Engineer: The target is a UspA domain-containing protein from rosids, possibly just one domain of it: MEAQEEKIYVALGDELQDGCKTLEWTLGRWKSQPISIVILHVTYKLSGKDYVYTPFGKLPASSVSDEKLKILRKYEQEKIDKILSKYISFCGKVKAEIFNVEKYDEPIHKLILDLISGLHITKLVIGFAFIKSSSWYATA

The starting design is an 86-residue minibinder: LLDDEDAEVDEIELDELVLTLSFSSDDEEVRFELEIAIVKDDDEEDDELDEEDEELLEELLSSIYEYAVRQMRKLRRRARRRRRRQ

Where do they meet?

Analyst: The structures are predictions, and every effect on binding is computed from them rather than measured. The binder's third strand pairs with a target strand, with E35, A37 and V39 making backbone hydrogen bonds to target T122, L124, I126 and F128. The following binder loop meets target K21 and F128, and the binder's helix lies against target H109 to S117 and I131 to S135.

Engineer: What does E33S+E35I+K40G+L60F do to the binder?

Analyst: This step is expected to reduce affinity. On the strand, the glutamates' salt bridges to target K123 and R29 disappear, and loop residue G40 only grazes F128. In the helix, F60 adds target I126, apparently too little to compensate.

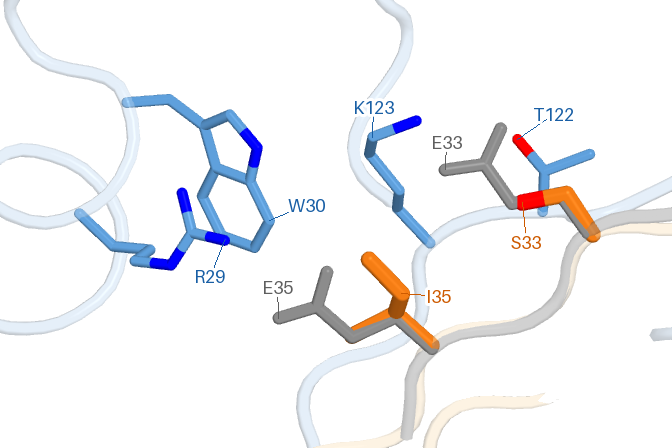
E35I and E33S near target R29 and K123, with old side chains gray, new ones orange and target residues blue. Here and below, any dashes link polar atoms that lie close in one sampled model; a bond that most other predictions lack is treated as absent in the text.

Engineer: And V39S+D41L+L56W?

Analyst: A much weaker binder is expected. S39 hydrogen-bonds to target T22 but loses W25, and L41 leaves K21 for D18 and F128. The bulky W56 gains helix contacts, including hydrogen bonds to target H109, while binder S63 and Y67 lose some packing. Added contacts need not mean a better fit.

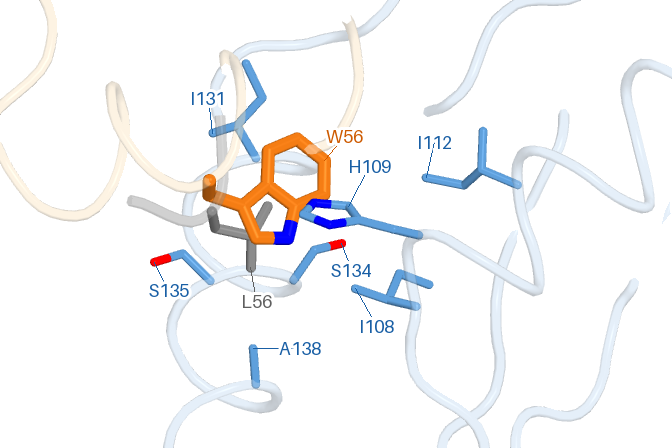
L56W among target I108, H109, I112 and I131.

Engineer: How does L34S+E35D+L56I fare?

Analyst: It is expected to reduce affinity sharply. No reliable complex emerges, so the new contacts are unknown. Serine may supply too little of leucine's packing against target T122, and the shorter aspartate may struggle to reach R29.

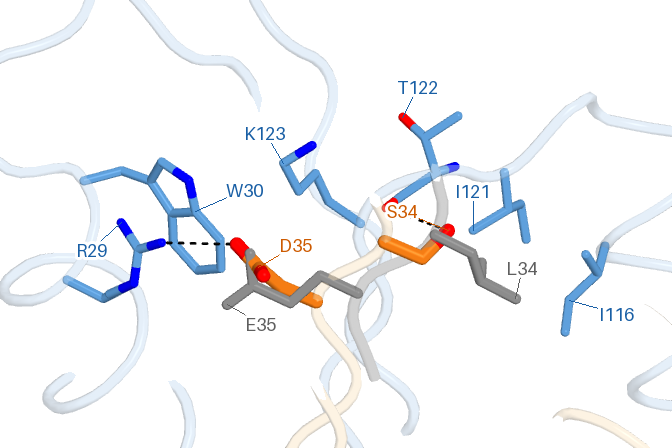
E35D and L34S beside target R29, T122 and K123.

Engineer: What about V39A+D53E+L60S?

Analyst: This is expected to be a far weaker binder, and its placement is uncertain. V39 originally lies against target T22 and W25, D53 against K132, and L60 against H109 and I112. Shrinking two hydrophobic side chains plausibly loosens both strand and helix.

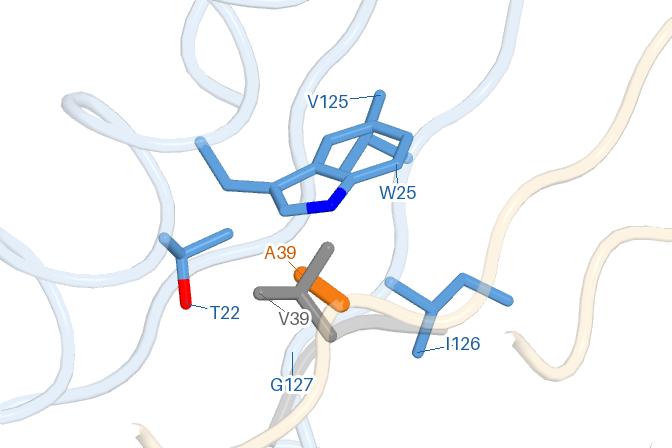
V39A near target T22 and W25.

Engineer: What follows from L34Q+K40Q+D41K+D53N?

Analyst: Affinity is expected to fall steeply. Q34 gains a hydrogen bond to the backbone of target I121, but loop residues 40 and 49 lose their packing on F128, and N53 moves from K132 to F128. K41 brings positive charge near target K132, probably causing repulsion.

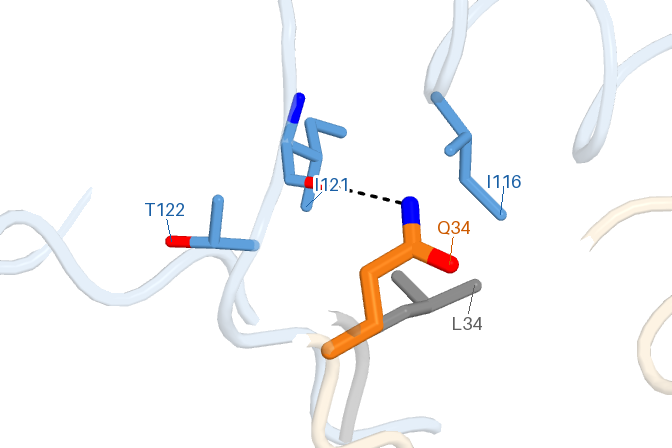
L34Q beside target I116, I121 and T122.

Engineer: And L34I+E35N+I38L, all on the pairing strand?

Analyst: Together they are expected to reduce affinity greatly. N35 keeps its backbone bond to target L124 but loses the one to T122, along with the R29 salt bridge. Position 34 shifts from target T122 to I116, and position 38 from I126 to F128, suggesting a less securely seated strand.

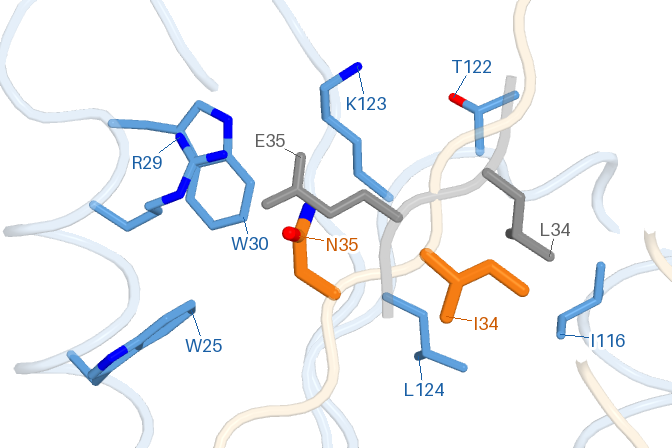
E35N and L34I near target R29, I116, T122 and L124.

Engineer: What does L14V+E59Y+S63Y do?

Analyst: Expected affinity is about the same, so the start remains the running best. Both helix tyrosines rest on target H109, and Y59 hydrogen-bonds to it, without evident benefit. Position 14, on the first strand, has no steady target contact either way.

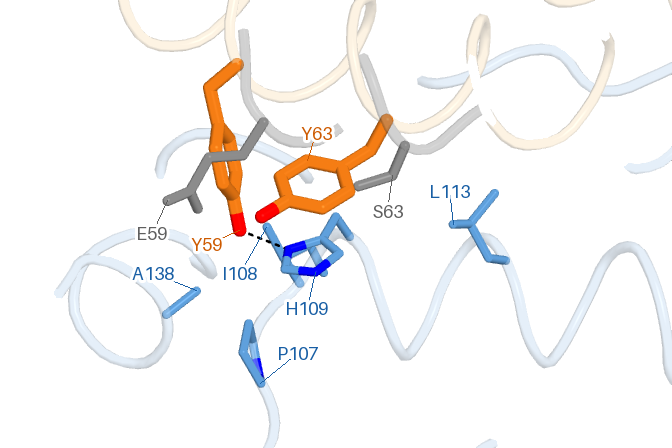
E59Y and S63Y around target H109.

Engineer: How about L14A+I38M+E52R+L60N?

Analyst: That is expected to give a much weaker binder, with no dependable bound arrangement. Positions 14 and 52 had little contact to lose, whereas I38 touched target I126, and L60 touched H109 and I112. Polar asparagine on that largely hydrophobic surface is one possible cause.

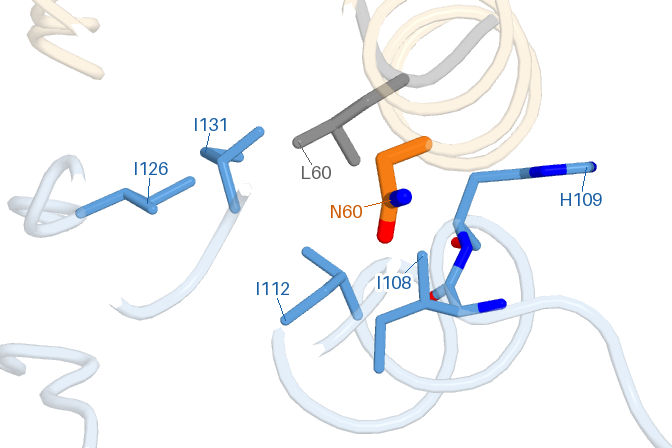
L60N, overlaid on the earlier design's pose, near target H109 and I112.

Engineer: And V39E+L49M+Y67L?

Analyst: A large reduction in affinity is expected, and the binder cannot be placed with confidence. Glutamate puts a charge where valine met target T22 and W25, which could be costly to bury. The other substitutions may disturb the loop's contact with F128 and the helix's with L113, I116 and S117.

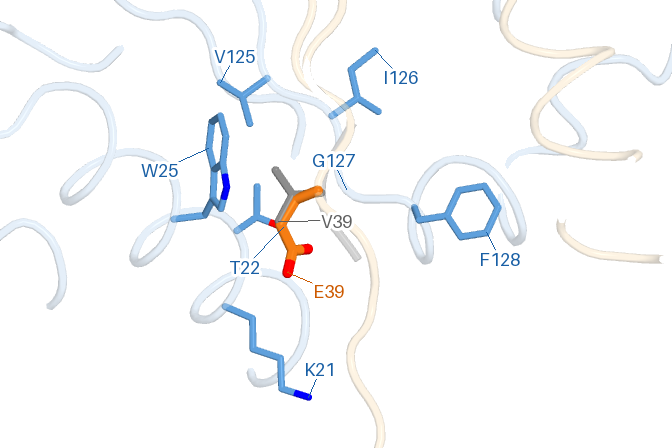
V39E near target K21, T22 and W25.

Engineer: What comes of A37V+I38V+L49V?

Analyst: Little change in affinity is expected, and the step is not kept. V37 preserves alanine's backbone bonds and packing against target W25 and V125. V38 only brushes I126, while V49 still reaches F128. These modest hydrophobic exchanges seem tolerated together.

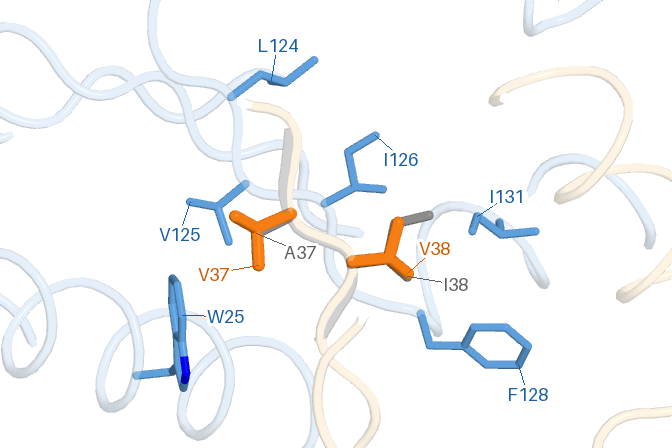
A37V and I38V beside target W25, V125 and I126.

Engineer: What about K40L+L60V+S63A+Y67W?

Analyst: This is expected to be a stronger binder and becomes the running best. L40 meets target F128 as lysine did, but an uncharged hydrocarbon may suit the ring better. Along the helix, V60 trades target H109 and I112 for I131, A63 retains H109, and W67 lays a broad ring on L113 and I116 while losing S117. No single substitution can take the credit.

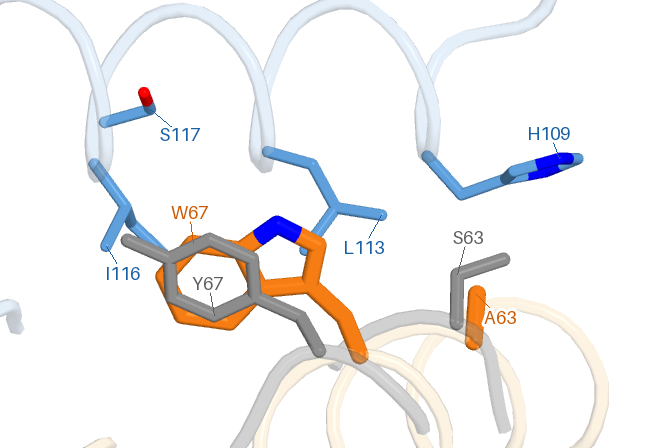
Y67W and S63A against target H109, L113, I116 and S117.

Engineer: From there, what does V9N+E58D+W67Y+V69I do?

Analyst: It is expected to leave affinity roughly unchanged, and the running best stands. Y67 keeps target L113 and I116 and regains S117, while the other three positions make no steady contact. Either aromatic ring appears workable at 67.

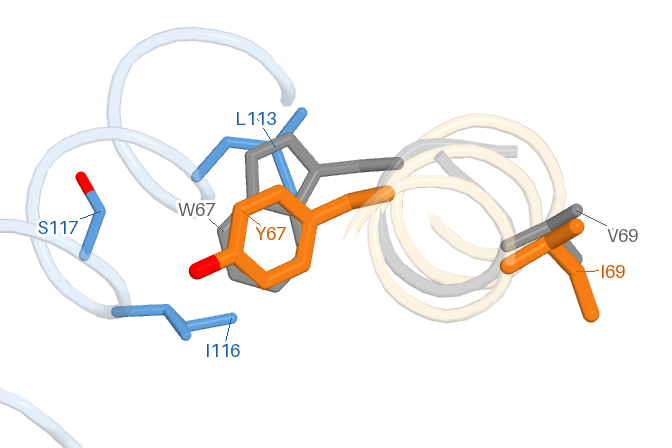
W67Y and V69I, with target L113, I116 and S117.

Engineer: And I38W+L40S+L49N+V60E?

Analyst: A far weaker binder is expected, with no trustworthy pose. In the running best, I38, L40 and V60 together cover target I126, F128 and I131, with L49 at the fringe. Tryptophan may crowd this hydrophobic patch, and the polar or charged replacements probably match it poorly.

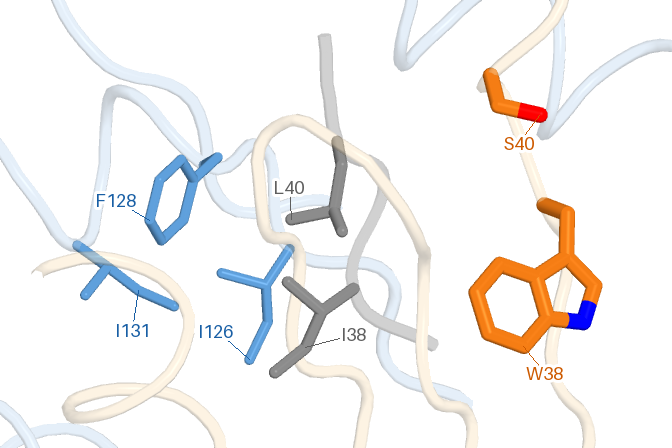
I38W and L40S, overlaid on the earlier design's pose, near target I126, F128 and I131.

Engineer: How does E33A+L34I+D42E+L56I compare?

Analyst: It is expected to reduce affinity severely, and the new contacts cannot be read reliably. Alanine cannot keep E33's salt bridge to target K123. The other substitutions look conservative, but they reshape side chains that met target T122, K21 and I131.

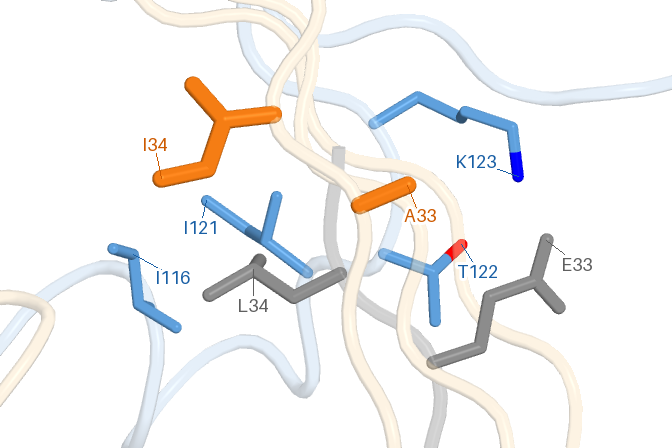
E33A and L34I, overlaid on the earlier design's pose, near target T122 and K123.

Engineer: What about A37L+L57M+E59R+I64V?

Analyst: The result is expected to be a weaker binder. L37 retains target W25 and the strand pairing. In the helix, M57 adds target I131, R59 keeps H109 and V64 settles against L113, while V60 exchanges I131 for H109 and I112. These contacts do not explain the decline.

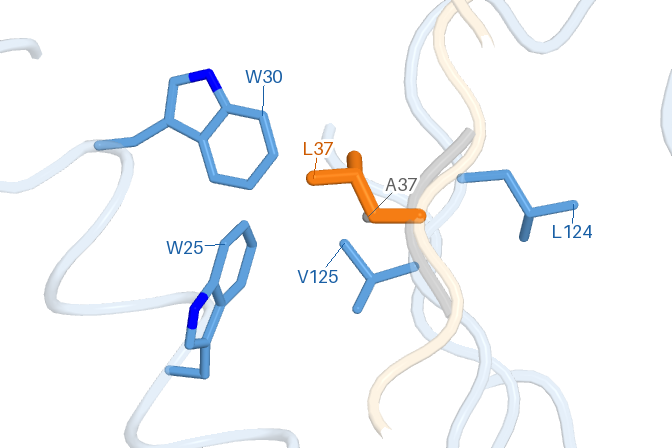
A37L beside target W25, W30 and V125.

Engineer: And L34I+L56I+E59D+A63N?

Analyst: Reduced affinity is expected. I34 adds target I116 and N63 hydrogen-bonds to H109, but I56 and D59 now only skim I131 and H109, respectively. Lost helix packing may outweigh the additions.

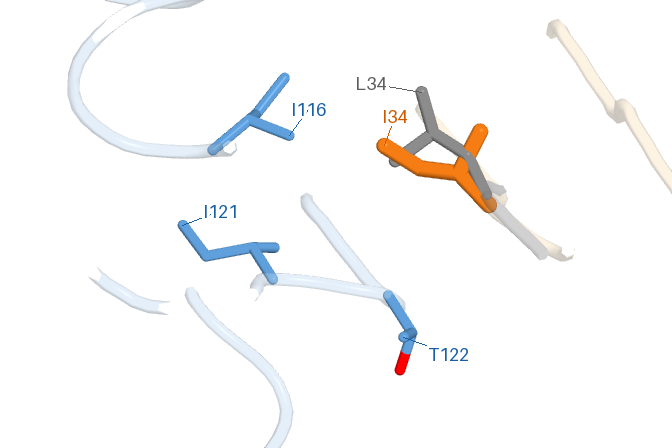
L34I near target I116, I121 and T122.

Engineer: What does L34V+D42Q+L57H do?

Analyst: It is expected to make a much weaker binder. V34 still touches target T122, and H57 still touches F128. In the loop, Q42 replaces the salt bridge to target K21 with a backbone hydrogen bond, L40 loses F128, and D41 approaches the like-charged target D18. Poorer loop electrostatics and packing may both contribute.

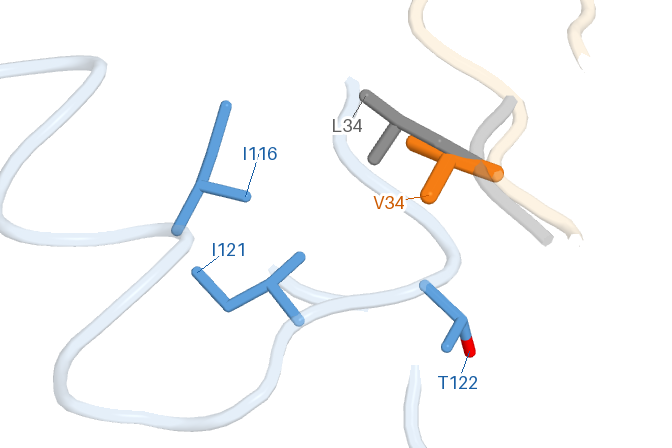
L34V beside target I116, I121 and T122.

Engineer: How about V9N+L17G+I36V?

Analyst: This step is expected to enhance affinity and is carried forward. On the pairing strand, V36 keeps target L124 and adds I126, while binder L34 gains I116 and V60 gains I112. The smaller valine may let strand and helix settle closer. N9 on the first strand and G17 in a loop lack steady target contacts, but could act through the fold.

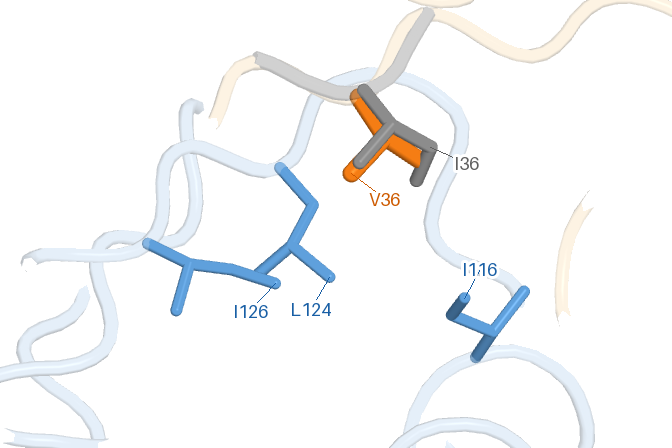
I36V near target I116, L124 and I126.

Engineer: And V18M+L40Y+L57V+V60W?

Analyst: That combination is expected to reduce affinity. M18, on the binder's second strand, keeps target W25, and Y40 and V57 keep F128. W60 spreads beyond target I112 and I131 to I108, H109, I126 and F130, yet binder D42 loses its salt bridge to K21. The added bulk may shift the binder unfavorably.

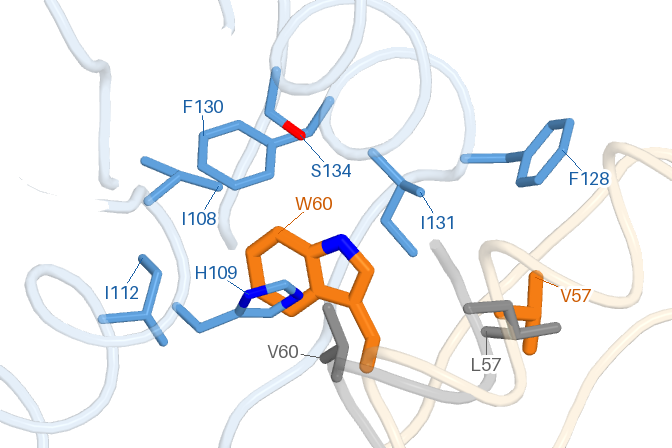
V60W and L57V among target H109, I112, F128 and I131.

Engineer: Which design stands best overall?

Analyst: The one carrying V9N+L17G+I36V+K40L+L60V+S63A+Y67W, which has a confidently predicted interface and is expected to be a stronger binder than the start. Its sequence is: LLDDEDAENDEIELDEGVLTLSFSSDDEEVRFELEVAIVLDDDEEDDELDEEDEELLEEVLSAIYEWAVRQMRKLRRRARRRRRRQ

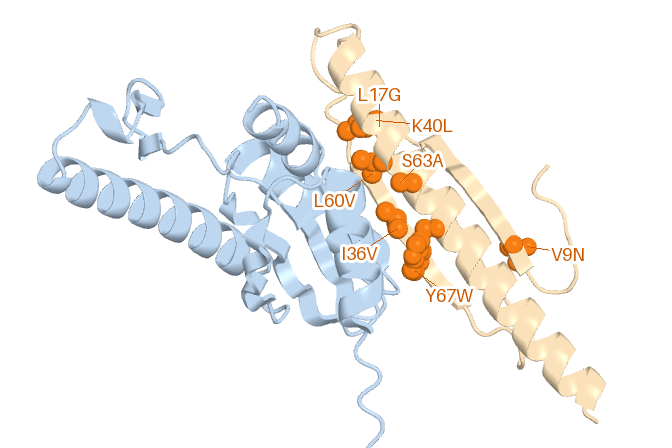
The whole final complex, with the target pale blue, the binder pale orange and side chains that differ from the start as orange spheres.

Engineer: What does this target want from a binder?

Analyst: The predictions favor a strand paired along target T122 to F128, with compact hydrophobic side chains at binder positions 36 to 39, including valine at 39 against target W25. They favor leucine at 34, and acidic residues at 33, 35 and 42 facing target K123, R29 and K21. Around target F128 and I131, they favor leucines at binder 40, 56 and 57 and a modest aliphatic residue at 60. Further along the helix, alanine serves at 63, and tryptophan or tyrosine at 67 covers target L113 and I116.

Because the substitutions come in groups, each preference is an inference. Still, the predictions argue against giving up the salt bridges, placing like charges together, putting polar residues at 34, 39 or 60, or forcing large rings into 56 or 60 merely to touch more of the target.